Client: One lysine on a helix of my target, the endoribonuclease VapD from Helicobacter pylori, meets three residues of my antibody Fv at once. Here are the sequences.

Target: MYAISFDLDTNILKQVYSVSSPNNAYGEVRQILGTLGFQGIQGSVYVNLSVENNLTQVYKAINKLSQIQWFKQAVKDIRAFKVEDWSDFTEIVKSQNLL

Starting Fv: VH: EVQLVESGGGLVQPGRSLRLSCAASGFTSRYYTIHWARQVPGKGLEWVSGIIIILNDAEYADSVKGRFAMSRDNAKNSLYLEMNSLRTEDTALYYCAKEPFGFIAFSSSDMDVWGQGTTVTVSS VL: DIQMTQSPSSLSASVGDRVTITCRASQSVHSFLSWYQQKPGKAPKLLINSASNLPSGVPPWFSGSGSGTDFTLTISSLQPEDFATYYCQQYLDDSDTFGQGTKVEIK

Computed backbone of the complex, before any changes:
Amino acid sequence: MYAISFDLDTNILKQVYSVSSPNNAYGEVRQILGTLGFQGIQGSVYVNLSVENNLTQVYKAINKLSQIQWFKQAVKDIRAFKVEDWSDFTEIVKSQNLL
Amino acid sequence: EVQLVESGGGLVQPGRSLRLSCAASGFTSRYYTIHWARQVPGKGLEWVSGIIIILNDAEYADSVKGRFAMSRDNAKNSLYLEMNSLRTEDTALYYCAKEPFGFIAFSSSDMDVWGQGTTVTVSS
Amino acid sequence: DIQMTQSPSSLSASVGDRVTITCRASQSVHSFLSWYQQKPGKAPKLLINSASNLPSGVPPWFSGSGSGTDFTLTISSLQPEDFATYYCQQYLDDSDTFGQGTKVEIK
Repeated sequence: MYAISFDLDTNILKQVYSVSSPNNAYGEVRQILGTLGFQGIQGSVYVNLSVENNLTQVYKAINKLSQIQWFKQAVKDIRAFKVEDWSDFTEIVKSQNLL
Repeated sequence: EVQLVESGGGLVQPGRSLRLSCAASGFTSRYYTIHWARQVPGKGLEWVSGIIIILNDAEYADSVKGRFAMSRDNAKNSLYLEMNSLRTEDTALYYCAKEPFGFIAFSSSDMDVWGQGTTVTVSS
Repeated sequence: DIQMTQSPSSLSASVGDRVTITCRASQSVHSFLSWYQQKPGKAPKLLINSASNLPSGVPPWFSGSGSGTDFTLTISSLQPEDFATYYCQQYLDDSDTFGQGTKVEIK
């Protein structure tokens, strides 16, 4: 599995995306990555659950995002990494009871 | 100089098969996508299929899924569109076209290279 | 496949006219939209990519605008060589569908 992680500059987003709603940019990126099989797991971290050609989907994602002028201006960094496994422990940590 | 040349068109009966070729030359990189598009005379363009060369990843229009398949011959630097179970509505002028893949594509002047087309006629 | 609908299907105009052509997608394609020009007997030529980017060598009287589902190609002052058919194309997903085309004819 491959994951993509990115960070956007909110001040730049206010200039090039939306003064009033800069965080809507994350929703647009989520929709674009979703067309390629990337699923948001936490913040700006997206995982492709496809067992085949995950690197293919990473290249396609980077190509799409590279075409968006406001994204090019606002991105601080963007990285991809191979993921063997991941788990969501949120419900366990938030639980006030052990079962 | 980047060039694409289509071939393999002709007259064929419904239900039969035909293979189109797209011969590519002058490419300095394997980072590109080849598309097939078709056009009925006097009508609009219809996208048919595309393949990302380095990834060998192909997609098809709904109208041709399961009937058409892309393949390649690296020795000849050629791509093929194999058209099976042909219908009269597949009659068209078929183009192959190049789109650079990845981050290079949208910073270069090589974004639009089309062949001259090859005609496919499907009729009894 | 994402459906692309162009309007109008044809129009007549004179040299020097401002011409606008619209394209509507059946679902959001964000900014992943191209415009092509095709003259009779010729292969299509790319005019605009990324909804509004003008590639090198394309005349400056062409412009594109829009995002999401609604897009516009504008020819600010129609030239004799611009009488052609124009197509939009989405490339958000891998299926790269075209609009039906808009024929721009001499008045």

Consultant: That is Lys64, met by light-chain Phe32, Tyr91 and Leu92. Every structure and verdict here comes from computation, not from measured affinity. Numbering runs sequentially along each chain, and residues without a chain label are the target's. Each mutant is built on the incumbent, the best design so far, and compared with it.

Client: Is light-chain Leu92Ile with Asp94Ile an improvement?

Consultant: No, it's predicted to be on par. Position 92 still rests against Thr35 but loses its backbone hydrogen bond to Lys64, and position 94 gives up a salt bridge to Lys60. New contacts, including a bridge from heavy-chain Glu99 to Lys64, may compensate. The starting design stays.

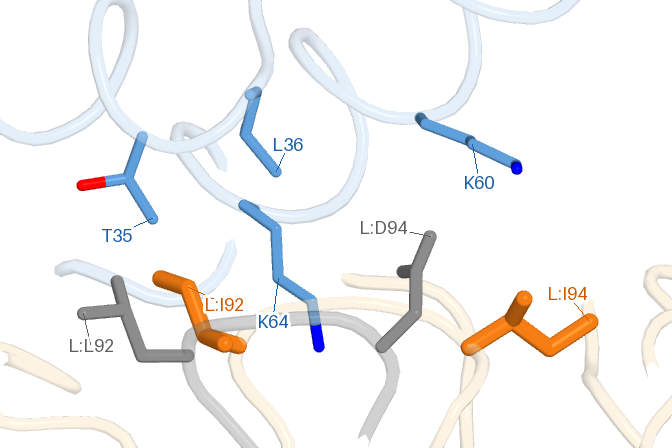
Light-chain Leu92Ile and Asp94Ile near Thr35, Lys60 and Lys64, with old side chains gray, new ones orange and target residues blue. In every panel, a dashed line is a polar contact in that particular model; the discussion ignores those that don't recur across predictions.

Client: Is the mutant with heavy-chain Ser108Gly and light-chain Ser31Ile and Tyr91Asp predicted to be the better binder?

Consultant: Yes, predicted better, and it becomes the incumbent. Light-chain Asp91 keeps the backbone bond to Lys64 and trades a hydrogen bond to Gln67 for a salt bridge with that lysine. Light-chain Ile31 reaches Ile68, where serine had no steady contact; heavy-chain 108 has none either way. Charge pairing and hydrophobic contact could both contribute.

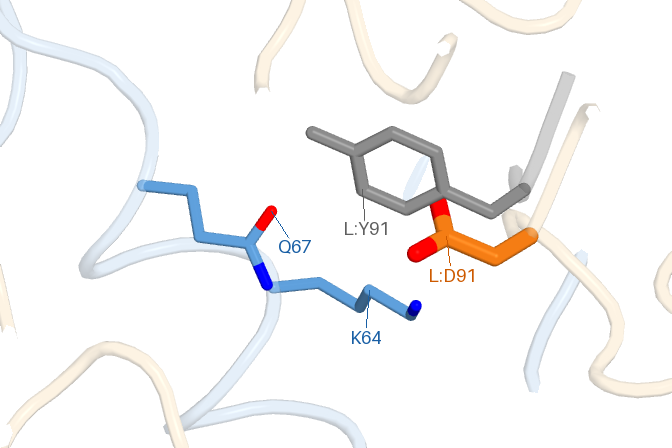
Light-chain Tyr91Asp beside Lys64 and Gln67.

Client: Does heavy-chain Gly102Ala with light-chain Asp93Ile improve predicted affinity?

Consultant: Yes, predicted affinity improves greatly, so both carry forward. Heavy-chain Ala102 retains the backbone bond to Asn63 and adds contact with Ser66 and Gln67, plausibly filling a small gap with its methyl. Light-chain Ile93 only grazes Thr35, but neighboring Leu92 gains Leu36. The gain, which belongs to the pair, comes despite losing light-chain Asp94's bridge to Lys60.

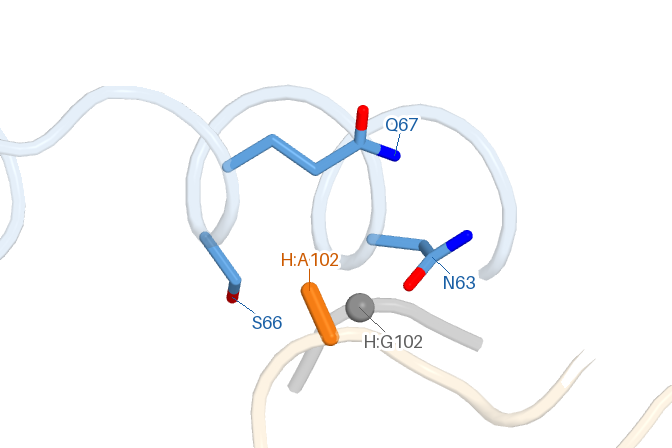
Heavy-chain Gly102Ala with Asn63, Ser66 and Gln67.

Client: What would one anticipate from heavy-chain Phe101Asp with light-chain Phe32Lys and Ile93Leu?

Consultant: Much weaker binding is predicted, and no reliable complex emerges. In the incumbent, heavy-chain Phe101 lies against Tyr59 and Asn63, while light-chain Phe32 touches Ile32, Lys64, Gln67 and Ile68. Replacing both rings with charges probably costs more than the mild swap at marginal position 93.

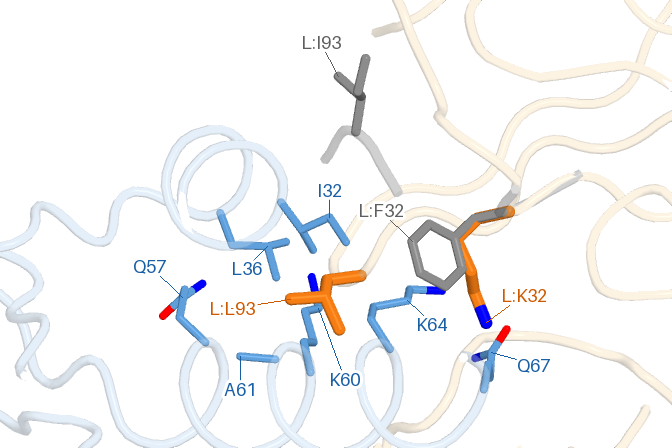
Light-chain Phe32Lys and Ile93Leu laid onto the earlier pose, near Ile32, Leu36, Lys64 and Gln67.

Client: Would heavy-chain Asp57Trp and Phe101Met with light-chain Asp91Glu tighten or loosen the grip?

Consultant: Loosen it, by prediction. Heavy-chain Trp57 leans on Thr56 instead of hydrogen bonding to it, and Met101 keeps Tyr59 and Asn63, though without a flat ring. Light-chain Glu91 loses the Lys64 salt bridge despite keeping its charge, perhaps because it is too long. Any of the three could be responsible.

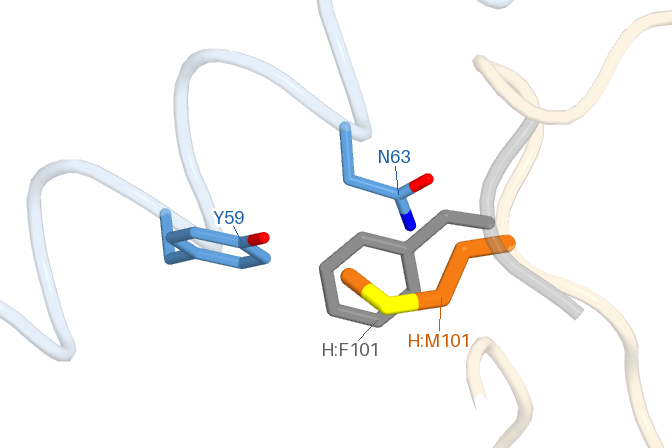
Heavy-chain Phe101Met against Tyr59 and Asn63.

Client: Is light-chain Ile31Val with Phe32Ile an improvement over the incumbent?

Consultant: No, it's a large predicted step backward. Valine at 31 still reaches Ile68, but isoleucine at 32 keeps only Lys64, losing Ile32, Gln67 and Ile68. That suggests hydrophobicity alone cannot replace the ring's breadth.

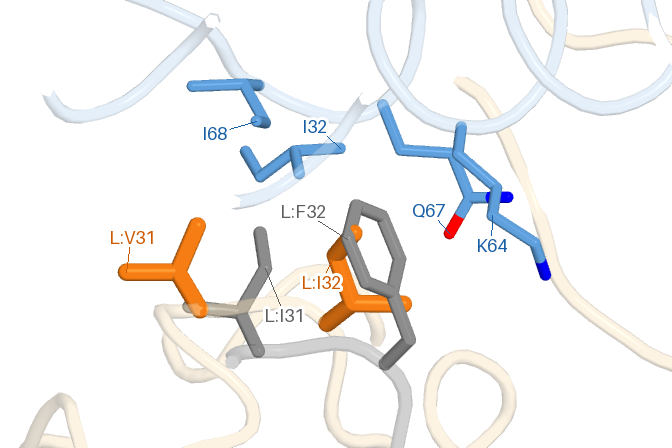
Light-chain Phe32Ile and Ile31Val among Ile32, Lys64, Gln67 and Ile68.

Client: Is heavy-chain Ile52Thr with light-chain Leu92Ser predicted to be the better binder?

Consultant: No, predicted worse. Heavy-chain 52 goes from brushing Thr56 and Tyr59 to no steady contact. Light-chain Ser92 makes a backbone hydrogen bond to Thr35 but lacks leucine's nonpolar contact with Thr35 and Leu36, and the bridge from light-chain Asp91 to Lys64 disappears. The new bond seems a poor exchange.

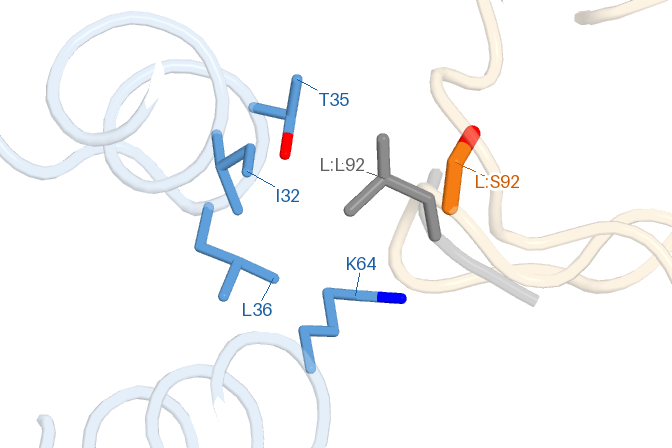
Light-chain Leu92Ser near Thr35, Leu36 and Lys64.

Client: Does computed affinity improve with heavy-chain Ser29Asn and light-chain Asp91Tyr?

Consultant: No, computed affinity drops. The restored tyrosine hydrogen bonds to Gln67 again but cannot form a salt bridge with Lys64. Heavy-chain 29 has no steady contact in either form, so the lost bridge is the likelier cause. Light-chain Asp94 regains Lys60, apparently without making up for it.

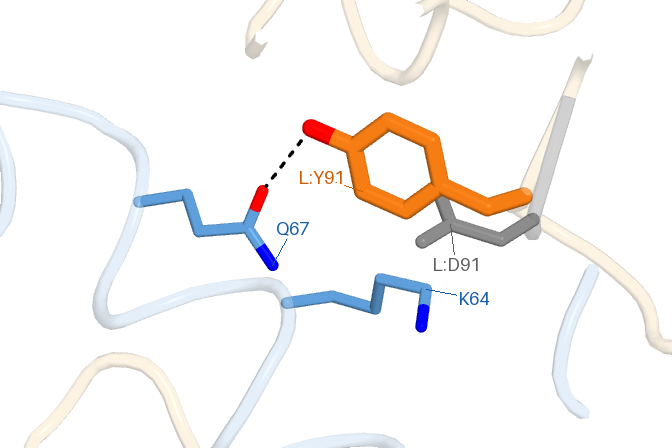
Light-chain Asp91Tyr beside Lys64 and Gln67.

Client: Is stronger or weaker binding predicted for heavy-chain Phe101Thr with light-chain Ser50Asn and Leu92Lys?

Consultant: Far weaker binding is predicted, with no dependable placement on the target. The changes remove the ring on Tyr59, alter the serine bonded to Gln67, and put a positive charge where leucine met Thr35 and Leu36, near Lys64. Their separate costs are unknown.

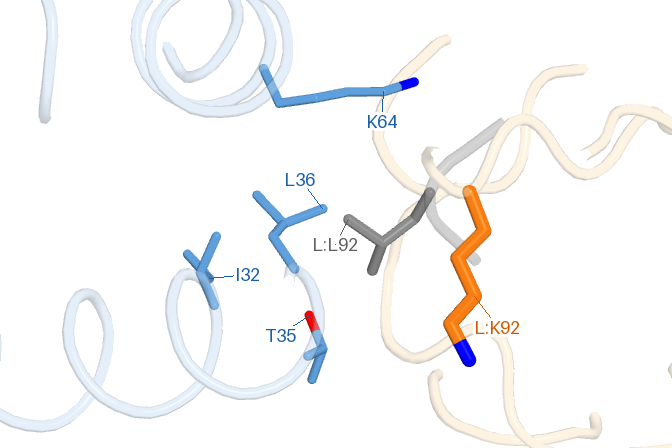
Light-chain Leu92Lys with Ile32, Thr35, Leu36 and Lys64.

Client: Would light-chain His30Lys, Phe32Gly and Leu92Asn tighten the grip or loosen it?

Consultant: The prediction is that they loosen it sharply, leaving no trustworthy pose. The incumbent's light-chain His30 hydrogen bonds to Glu28 and touches Ile32 and Ile68. Lysine might pair with Glu28, but the other two changes strip away much of the hydrophobic cover over Ile32 and Leu36.

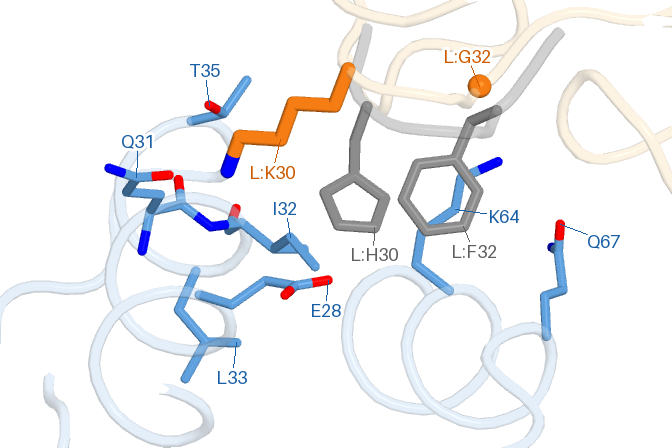
Light-chain His30Lys and Phe32Gly laid onto the earlier pose, near Glu28, Ile32, Lys64 and Gln67.

Client: Is the heavy-chain Thr33Ile, Ser109Gly and Asp110Gly mutant an improvement?

Consultant: Yes, a predicted improvement, and the new incumbent. None of the old residues has a steady target contact, and afterward only Gly109 skims Gln67, so contacts don't explain the gain. The glycines might let the third heavy-chain loop settle differently, but that is conjecture.

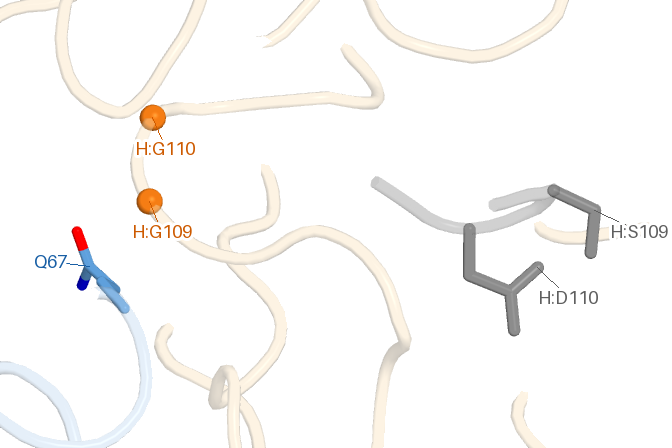
Heavy-chain Ser109Gly and Asp110Gly near Gln67, with the old binder laid onto the new pose.

Client: Is heavy-chain Pro100Gln with Phe106Pro expected to be the better binder?

Consultant: No, predicted comparable, so neither is kept. Before and after, position 100 only brushes Asn63 and position 106 only brushes Lys72. Such peripheral contacts may explain why this phenylalanine can go at no evident cost.

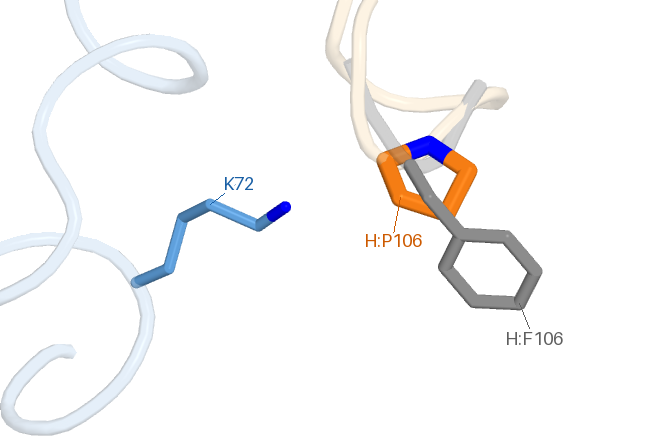
Heavy-chain Phe106Pro near Lys72.

Client: Do heavy-chain Gly109Leu and light-chain Phe32Tyr improve modelled affinity?

Consultant: No, modelled affinity drops steeply. Light-chain Tyr32 keeps Ile32 and Lys64 and hydrogen bonds to the lysine's backbone, but loses Gln67 and Ile68. Heavy-chain Leu109 now presses on Gln67, while heavy-chain Ala102 loses it. The hydroxyl, the leucine or both may crowd this region.

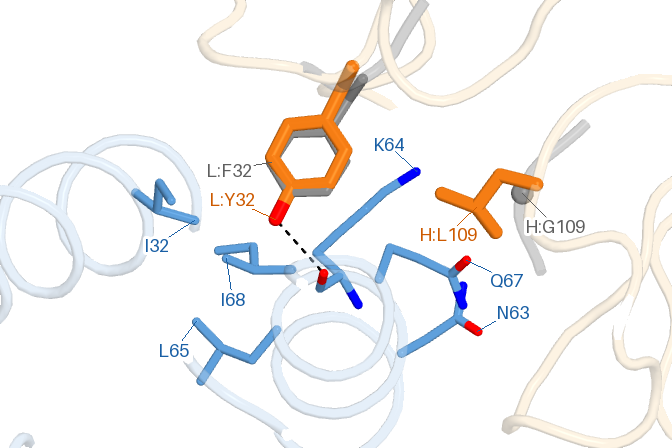
Light-chain Phe32Tyr and heavy-chain Gly109Leu around Ile32, Lys64, Gln67 and Ile68.

Client: What should one anticipate from heavy-chain Phe103Tyr with light-chain Ser50Tyr?

Consultant: Much weaker binding is expected, although both gain contacts. Heavy-chain Tyr103 keeps Ile62 and adds Tyr59 and a backbone bond to Asn63. Light-chain Tyr50 still hydrogen bonds to Gln67 and now lies against it too. However, heavy-chain Tyr31 and Ile54 lose Tyr59, and heavy-chain Leu55 loses the target's Leu55. The added bulk may shift the whole fit.

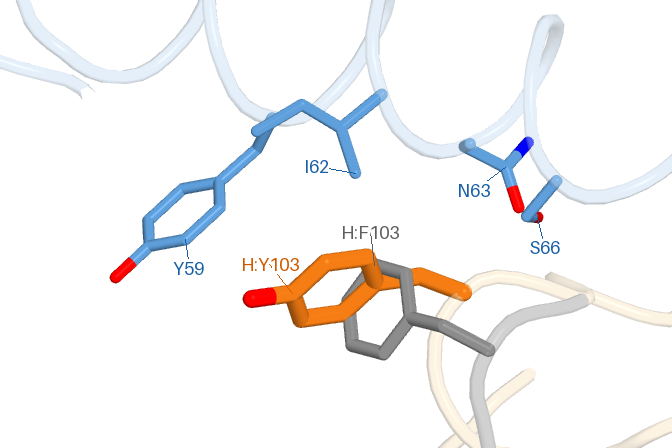
Heavy-chain Phe103Tyr with Tyr59, Ile62, Asn63 and Ser66.

Client: Would heavy-chain Ile52Leu and Ile54Val tighten or loosen the grip?

Consultant: Neither, by prediction, so the incumbent stands. Leucine at 52 settles against Thr56 and Tyr59, where isoleucine only grazed Thr56 and Lys60, and valine at 54 keeps Tyr59. This patch seems to tolerate modest aliphatic swaps.

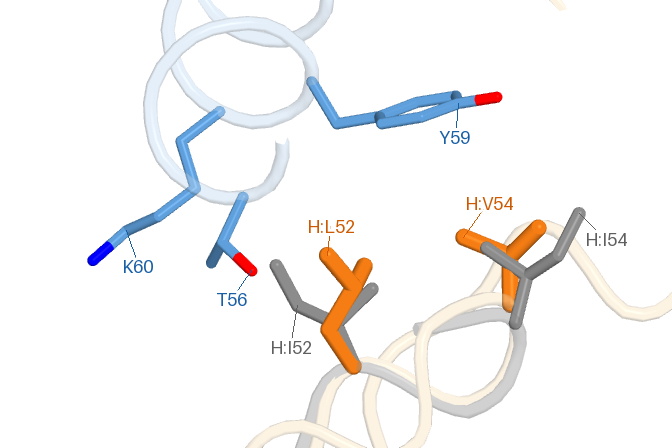
Heavy-chain Ile52Leu and Ile54Val near Thr56, Tyr59 and Lys60.

Client: Is heavy-chain Phe106Leu and Gly109Leu with light-chain Phe32Asn an improvement?

Consultant: No, it's a big predicted step backward, without a credible pose. Heavy-chain 106 only skims Lys72 and has already accepted proline. The likelier causes are a small polar amide replacing the ring over Ile32 and Ile68, and added bulk beside Gln67.

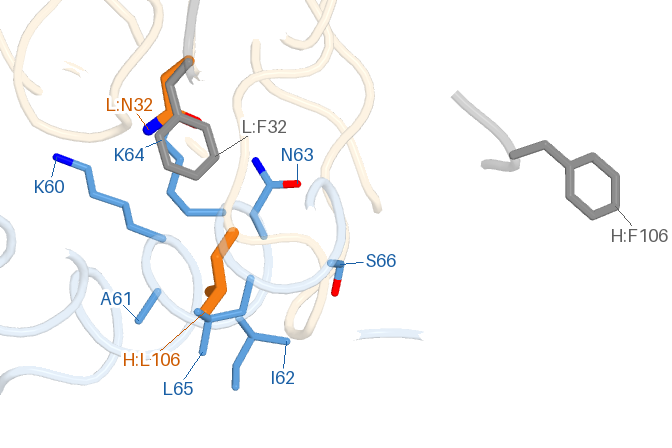
Light-chain Phe32Asn and heavy-chain Phe106Leu laid onto the earlier pose, with the target's Lys60 through Ser66.

Client: Which design comes out best?

Consultant: The one carrying heavy-chain Thr33Ile, Gly102Ala, Ser108Gly, Ser109Gly and Asp110Gly with light-chain Ser31Ile, Tyr91Asp and Asp93Ile. It is predicted to bind far better than the start, with a confidently modelled interface.

Its sequence is: VH: EVQLVESGGGLVQPGRSLRLSCAASGFTSRYYIIHWARQVPGKGLEWVSGIIIILNDAEYADSVKGRFAMSRDNAKNSLYLEMNSLRTEDTALYYCAKEPFAFIAFSGGGMDVWGQGTTVTVSS VL: DIQMTQSPSSLSASVGDRVTITCRASQSVHIFLSWYQQKPGKAPKLLINSASNLPSGVPPWFSGSGSGTDFTLTISSLQPEDFATYYCQQDLIDSDTFGQGTKVEIK

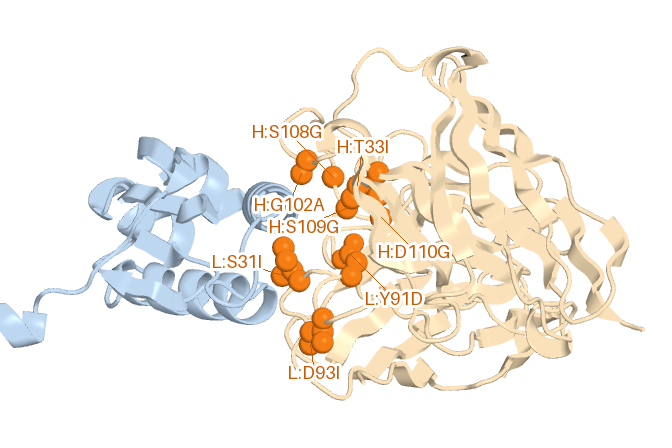
The final complex, target pale blue and binder pale orange, with side chains that differ from the start as orange spheres.

Client: So what does this target want from a binder?

Consultant: The predictions favor hydrophobic cover around a well-placed charge pair, though changes made in groups leave individual credit uncertain. On the light chain, they favor Asp91 bridging Lys64, Phe32 spanning Ile32, Lys64, Gln67 and Ile68, and nonpolar side chains at 31 and 92 for Ile68, Thr35 and Leu36. Light-chain His30 and Ser50 supply hydrogen bonds to Glu28 and Gln67.

On the heavy chain, they favor Phe101 and aliphatic loop residues around Tyr59, Asp57 bonded to Thr56, a small Ala102 against Asn63, Ser66 and Gln67, Phe103 on Ile62, and glycines at 108 to 110.

They disfavor replacing light-chain Phe32 or Asp91, putting polar or charged residues at heavy-chain 101 or light-chain 92, and adding bulk beside Gln67. Bridging Lys60 from light-chain Asp94 appears dispensable, and extra contacts do not seem to pay when they displace established ones.